The target was a DUF222 domain-containing protein from Cellulomonas.

Target sequence: MTQPDAGRIDLALVRTYLNDHITGASAVAARVLRMSRNPDAGQDAADLERLAAELREERRVHEATARDLGFRLSRWKHLGAALAERVARLKPNGRAAGRSPMTLVLELEVLRSGLEGKRLGWTTLREHAAALDLDAERLDALVARSREQAELVETLHARHRAQAFDAPAAHEGCAAVDRG

Starting minibinder: LKAKAKRLVKEGVKIAKRIVREEAAEAKRLGLPDNIVERLFYVVARDADGKLLELSKPLKLVAPAKTIIKIIRAVRAYGKKQGGVSLDLELAD

Nothing was measured in the lab; all structures and binding effects here are model predictions.

## Design 1: p.Ile72Val

Binder Ile72, in helix 2, rested against target Leu69. Relative to the starting sequence, the initial reference, p.Ile72Val made the predicted interaction far weaker. The binder could no longer be placed reliably, suggesting that this hydrophobic contact needed isoleucine's extra reach.

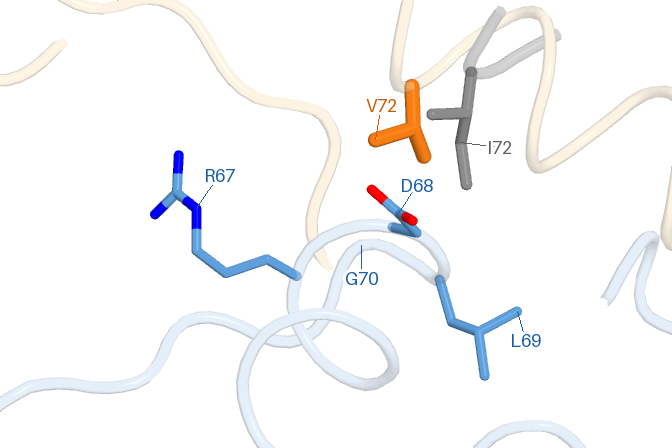
Binder p.Ile72Val, with the old side chain gray, the new one orange, and target Arg67, Asp68, Leu69 and Gly70 blue. Dashes in these pictures mark polar contacts in a single prediction; the description keeps to bonds found in a majority of the models.

## Design 2: p.Leu32Tyr

Binder Leu32 sat in a loop without a consistent target contact. The predicted binding verdict on p.Leu32Tyr was much worse. No dependable complex emerged, and direct contacts did not explain why.

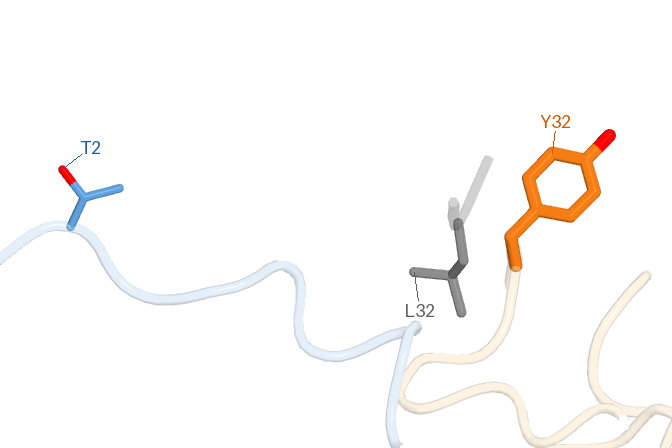
Binder p.Leu32Tyr with target Thr2.

## Design 3: p.Arg39Asn + p.Lys66Leu

Binder Arg39, in strand 1, formed a salt bridge with target Asp10 and touched Ala12, while binder Lys66, in helix 2, grazed target Ala130 and Ala131. The pair's computed effect on binding was favorable, and it became the reference.

Asn39 only brushed target Ile9 through Ala12, but Leu66 settled against target Ala131 and Asp133, and binder Asn35 gained contact with target Ile9. Better packing may have outweighed the lost salt bridge, though neither edit was tested alone.

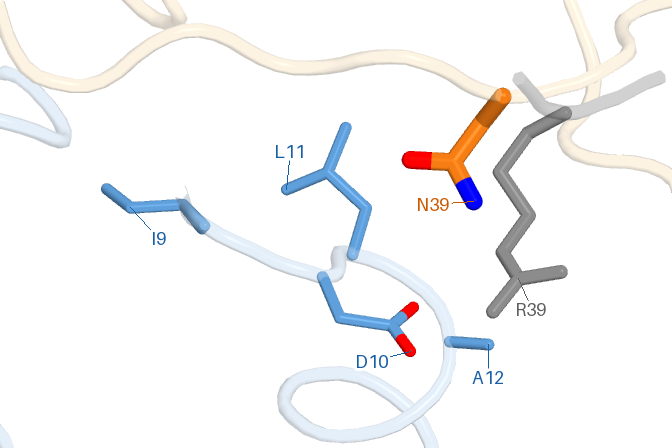
Binder p.Arg39Asn with target Ile9, Asp10, Leu11 and Ala12.

## Design 4: p.Arg73His

Binder Arg73, in helix 2, made a salt bridge with target Asp133. Against the reference, p.Arg73His weakened modelled binding sharply. His73 found no lasting partner, probably because histidine is shorter than arginine and mostly uncharged.

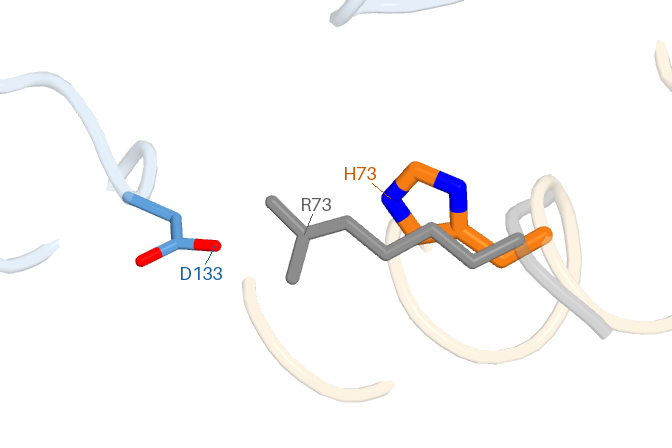
Binder p.Arg73His with target Asp133.

## Design 5: p.Arg73Ser + p.Glu90Thr

Binder Arg73 paired with target Asp133, and binder Glu90, in strand 4, lay against target Arg72. The verdict was a large drop in predicted binding.

Ser73 lost the salt bridge, and Thr90 only skimmed target Gly70 and Arg72. Binder Asn35 and Ile36 also lost contacts, while Val37 and Ile68 gained some. Losing the charge pair plausibly hurt again, but the threonine may have contributed.

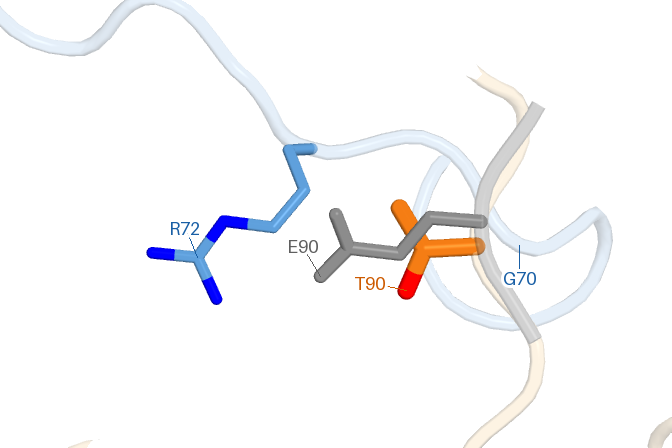
Binder p.Glu90Thr with target Gly70 and Arg72.

## Design 6: p.Asn35Tyr

Binder loop residue Asn35 shared a backbone hydrogen bond with target Gly7 and touched Ile9 and Ala131. The computed call on p.Asn35Tyr was unfavorable. Tyr35 kept those neighbors without the hydrogen bond, and binder Asp93 traded its salt bridge with target Arg15 for a backbone hydrogen bond. The bulky ring may have shifted how the binder sat.

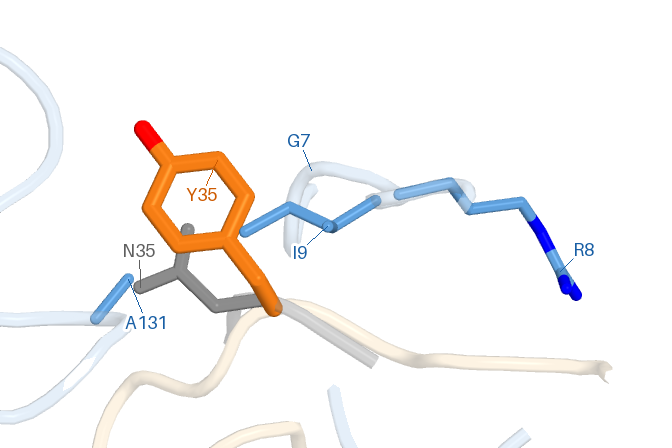
Binder p.Asn35Tyr with target Gly7, Arg8, Ile9 and Ala131.

## Design 7: p.Ile69Asn + p.Arg76Tyr

In binder helix 2, Ile69 nestled against target Leu69 and Leu132, and Arg76 hydrogen-bonded to the backbone of target Arg67. Together, the edits left the expected interaction far weaker than in the reference. No bound arrangement could be trusted. Putting a polar amide against leucines was a likely cost, although it could not be separated from the loss of arginine.

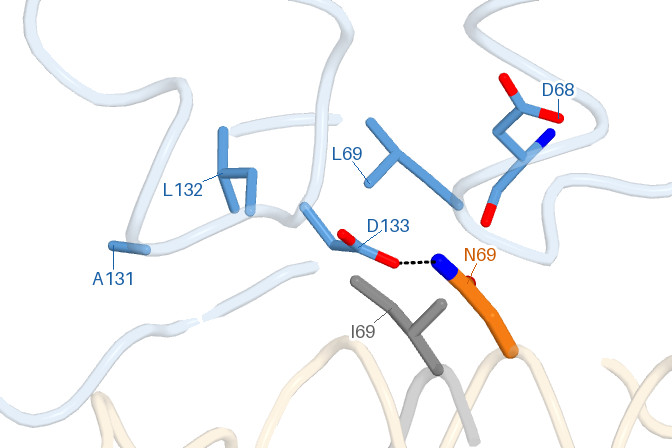
Binder p.Ile69Asn with target residues including Leu69 and Leu132.

## Design 8: p.Asn35Asp

This edit put a negative charge on binder position 35, where asparagine touched target Gly7, Ile9 and Ala131. Predicted binding worsened. Asp35 stayed against those residues but, like tyrosine, lost the backbone hydrogen bond. Since aspartate is about the size of asparagine, the site seemed to prefer a side chain both compact and neutral.

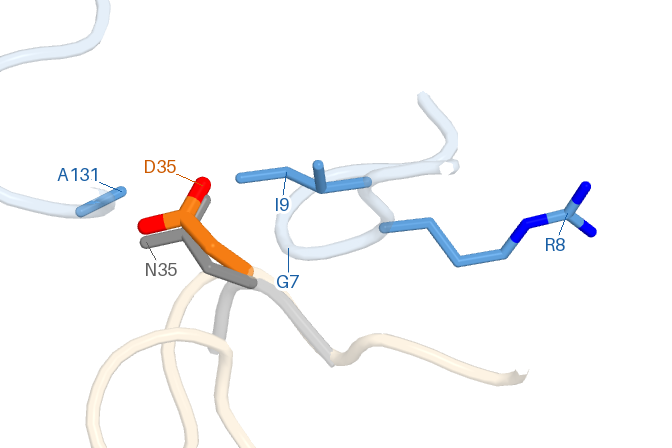
Binder p.Asn35Asp with target Gly7, Arg8, Ile9 and Ala131.

## Design 9: p.Leu91Glu

Binder Leu91, in strand 4, sat among target Leu11, Ala12, Arg15 and Phe71, with its backbone hydrogen-bonded to Arg15. The modelled effect of p.Leu91Glu was strongly unfavorable. The complex became too uncertain to read, probably because a carboxylate is costly to bury in a largely nonpolar patch, even near an arginine.

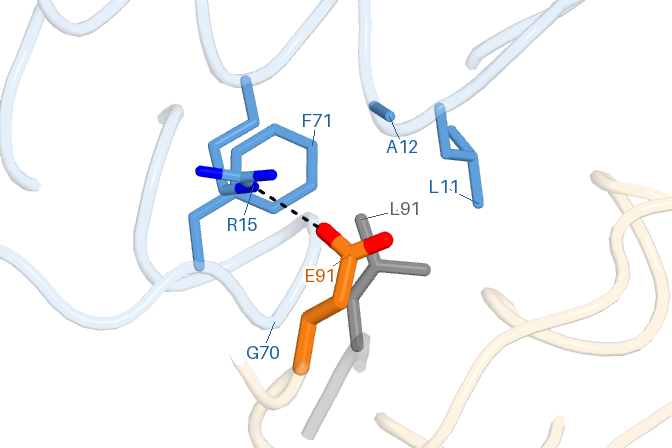
Binder p.Leu91Glu with target Leu11, Ala12, Arg15, Gly70 and Phe71.

## Design 10: p.Val37Met

Binder Val37, in strand 1, leaned on target Ile9 and Leu11. Compared with the reference, p.Val37Met made the predicted interaction weaker. Met37 met target Arg8 and Asp10 instead. Binder Asn35 and Ile36 lost contacts, while Ala65 and Ile68 reached target Ile9 and Leu11, respectively. The longer side chain may have fitted less well, but these mixed changes did not settle the cause.

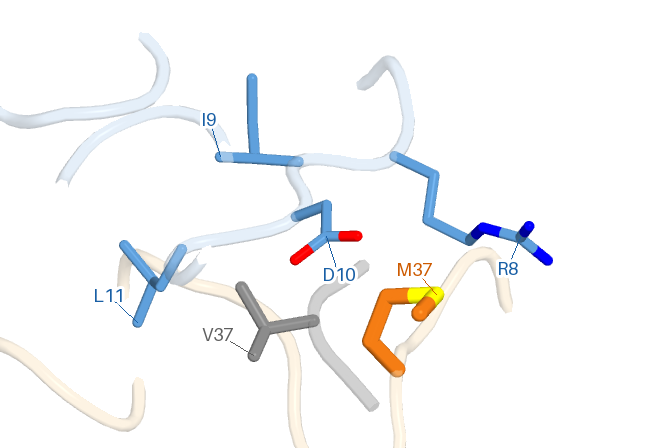
Binder p.Val37Met with target Arg8, Ile9, Asp10 and Leu11.

## Design 11: p.Leu66Tyr + p.Glu90Asp

Binder Leu66 contacted target Ala131 and Asp133, and binder Glu90 contacted target Arg72. The verdict on computed binding was far worse.

Tyr66 only grazed target Ala131, and Asp90 hardly reached target Arg72. Binder Ile36 and Ala92 lost backbone hydrogen bonds, and binder Ile72 left target Leu69. An oversized ring, a shortened acid or both could have loosened the interface.

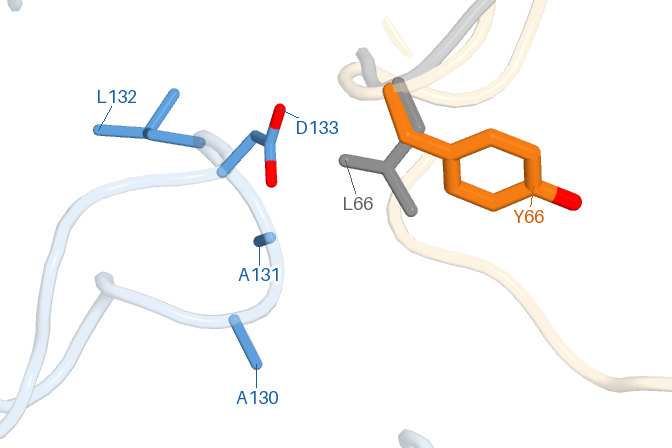
Binder p.Leu66Tyr with target Ala130, Ala131, Leu132 and Asp133.

## Design 12: p.Arg46Lys

Binder Arg46, in strand 1, lay against target Arg72 despite their like charges. The predicted effect of p.Arg46Lys was about neutral, so the reference stayed. Lys46 had no persistent target contact, and binder Asp93 gained a salt bridge with target Arg72. Lost packing and better electrostatics may have cancelled out.

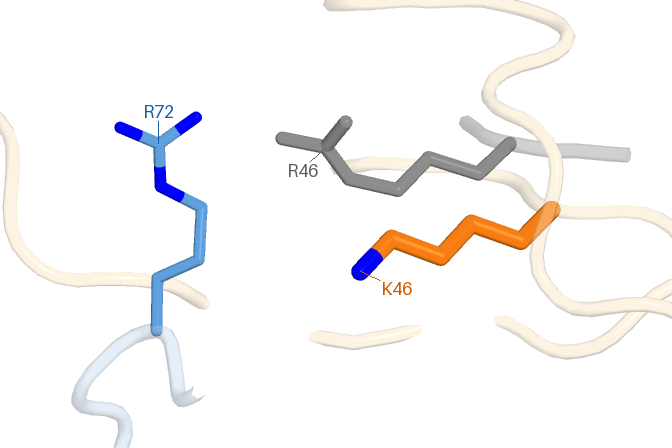
Binder p.Arg46Lys with target Arg72.

## Design 13: p.Ala65Lys

Binder Ala65, in helix 2, lightly touched target Ile9, Ala131 and Leu132. Relative to the reference, p.Ala65Lys made modelled binding much weaker. No reliable placement remained. Alanine's light contact probably did not mean there was room for a long, charged side chain among these nonpolar residues.

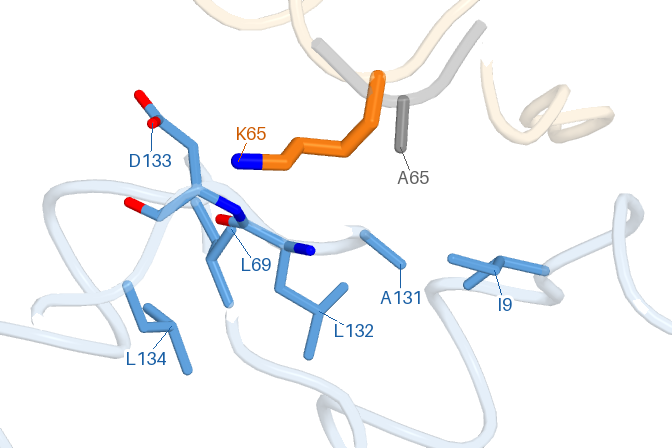
Binder p.Ala65Lys with target residues including Ile9, Ala131 and Leu132.

## Design 14: p.Ala92Leu

Binder Ala92, in the terminal loop, hydrogen-bonded through its backbone to target Arg15. Expected binding came out worse with p.Ala92Leu. Leu92 lost that bond and merely brushed the arginine, perhaps because the larger side chain displaced the backbone.

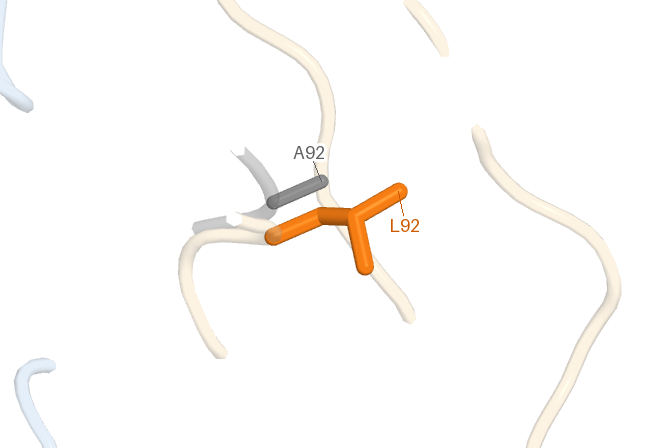
Binder p.Ala92Leu, with no target residue close enough to be drawn.

## Design 15: p.Val37Leu + p.Phe41Ile

In binder strand 1, Val37 touched target Ile9 and Leu11, and Phe41 also rested on Leu11. The computed call on the pair was strongly unfavorable.

Leu37 moved to target Arg8 and Asp10, with surrounding changes resembling those for methionine, and Ile41 had no regular target contact. Removing the aromatic ring may have compounded a poor fit at position 37, though neither edit was isolated.

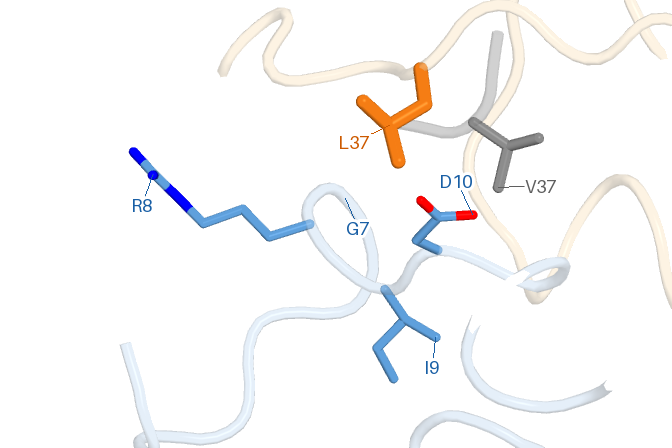
Binder p.Val37Leu with target Gly7, Arg8, Ile9 and Asp10, with the old binder laid onto the new pose.

## Design 16: p.Phe41Trp

This edit enlarged the ring of binder Phe41, which lay on target Leu11. Against the reference, p.Phe41Trp made the predicted interaction stronger, and it was carried forward.

Trp41 kept target Leu11 and also reached Gly70. Binder Val37 gained target Asp10, and binder Ala65 closed onto target Ile9 and Leu11. The broader ring likely improved packing here. Binder Asn35 lost its packing on target Ile9 and Ala131, and binder Ile36 its backbone bond to target Gly7, so those contacts appeared dispensable.

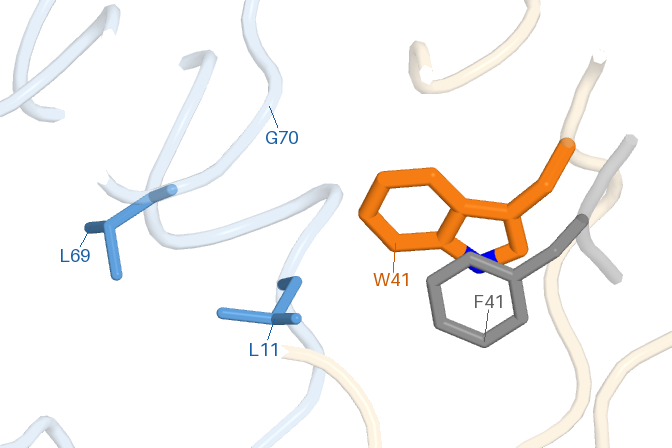
Binder p.Phe41Trp with target Leu11, Leu69 and Gly70.

## Design 17: p.Ile36Ser

Binder loop residue Ile36 now only skimmed target Arg8. The predicted binding verdict on p.Ile36Ser was an improvement, making this the reference. Ser36 touched the arginine just as lightly, so the contacts did not explain the gain. A small polar residue may simply have suited the loop.

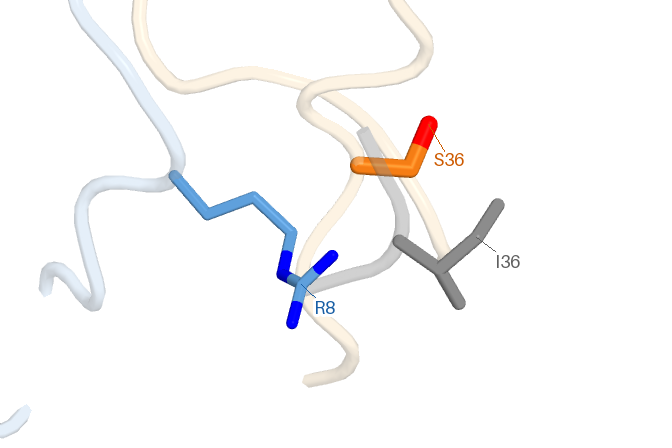
Binder p.Ile36Ser with target Arg8.

## Design 18: p.Val37Tyr + p.Arg76Glu

Binder Val37 now lay against target Arg8 and Asp10, while binder Arg76 still bonded to the backbone of target Arg67. The pair's modelled effect was unfavorable.

Tyr37 contacted target Ile9 and Asp10, hydrogen-bonding to the latter, but Glu76 had no stable partner. Glutamate cannot donate arginine's hydrogen bond, which may have outweighed the new contact, although tyrosine's bulk could also have hurt.

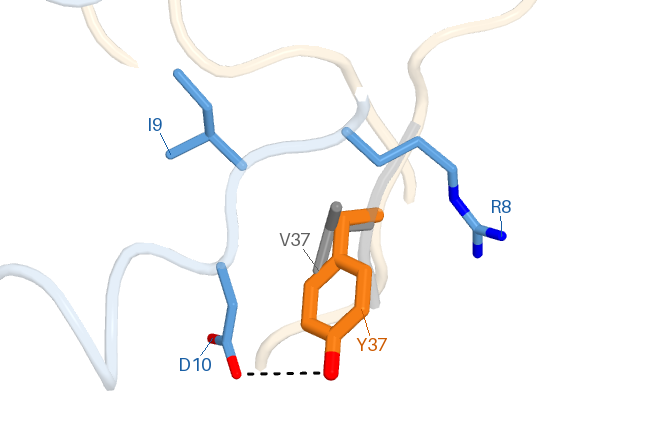
Binder p.Val37Tyr with target Arg8, Ile9 and Asp10.

## What the predictions favored

Design 17 was the best overall, carrying p.Ile36Ser + p.Arg39Asn + p.Phe41Trp + p.Lys66Leu. Its predicted binding was far better than that of the start. In its confidently modelled interface, binder Asn39 hydrogen-bonded to target Asp10, and binder Glu90 formed a salt bridge with target Arg72.

Final sequence: LKAKAKRLVKEGVKIAKRIVREEAAEAKRLGLPDNSVENLWYVVARDADGKLLELSKPLKLVAPALTIIKIIRAVRAYGKKQGGVSLDLELAD

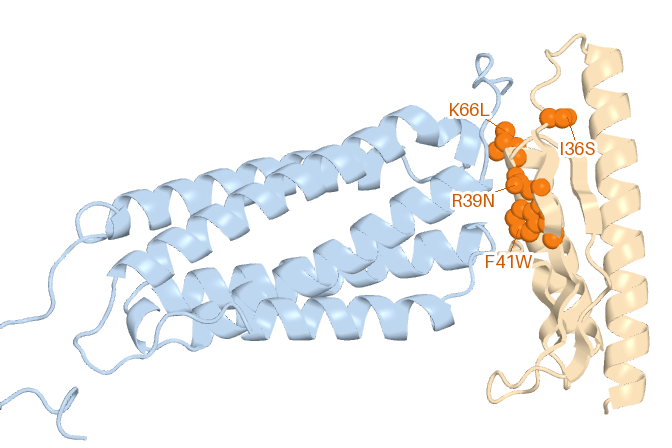
The final complex, with the target pale blue, the binder pale orange and side chains that differ from the start as orange spheres.

The predictions favored closely fitted hydrophobic side chains: binder Ile69 and Ile72 against target Leu69, binder Leu91 against target Ala12, Arg15 and Phe71, and a large aromatic at binder position 41 over target Leu11. Binder position 65 did better small and nonpolar, and Leu66 was favored together with Asn39.

Around that core, the preferred polar contacts joined binder Arg73 to target Asp133, binder Arg76 to the backbone of target Arg67, binder Glu90 to target Arg72, and binder Asp93 to target Arg15 and Arg75. Of these binder residues, only Arg73 was tested alone. Compact residues were preferred at binder positions 35, 36, 37 and 92.

On the binder, the predictions argued against putting charge at 65 or 91, shortening Ile72, replacing Arg73, making position 35 acidic, or adding bulk at 32, 35, 37 or 92.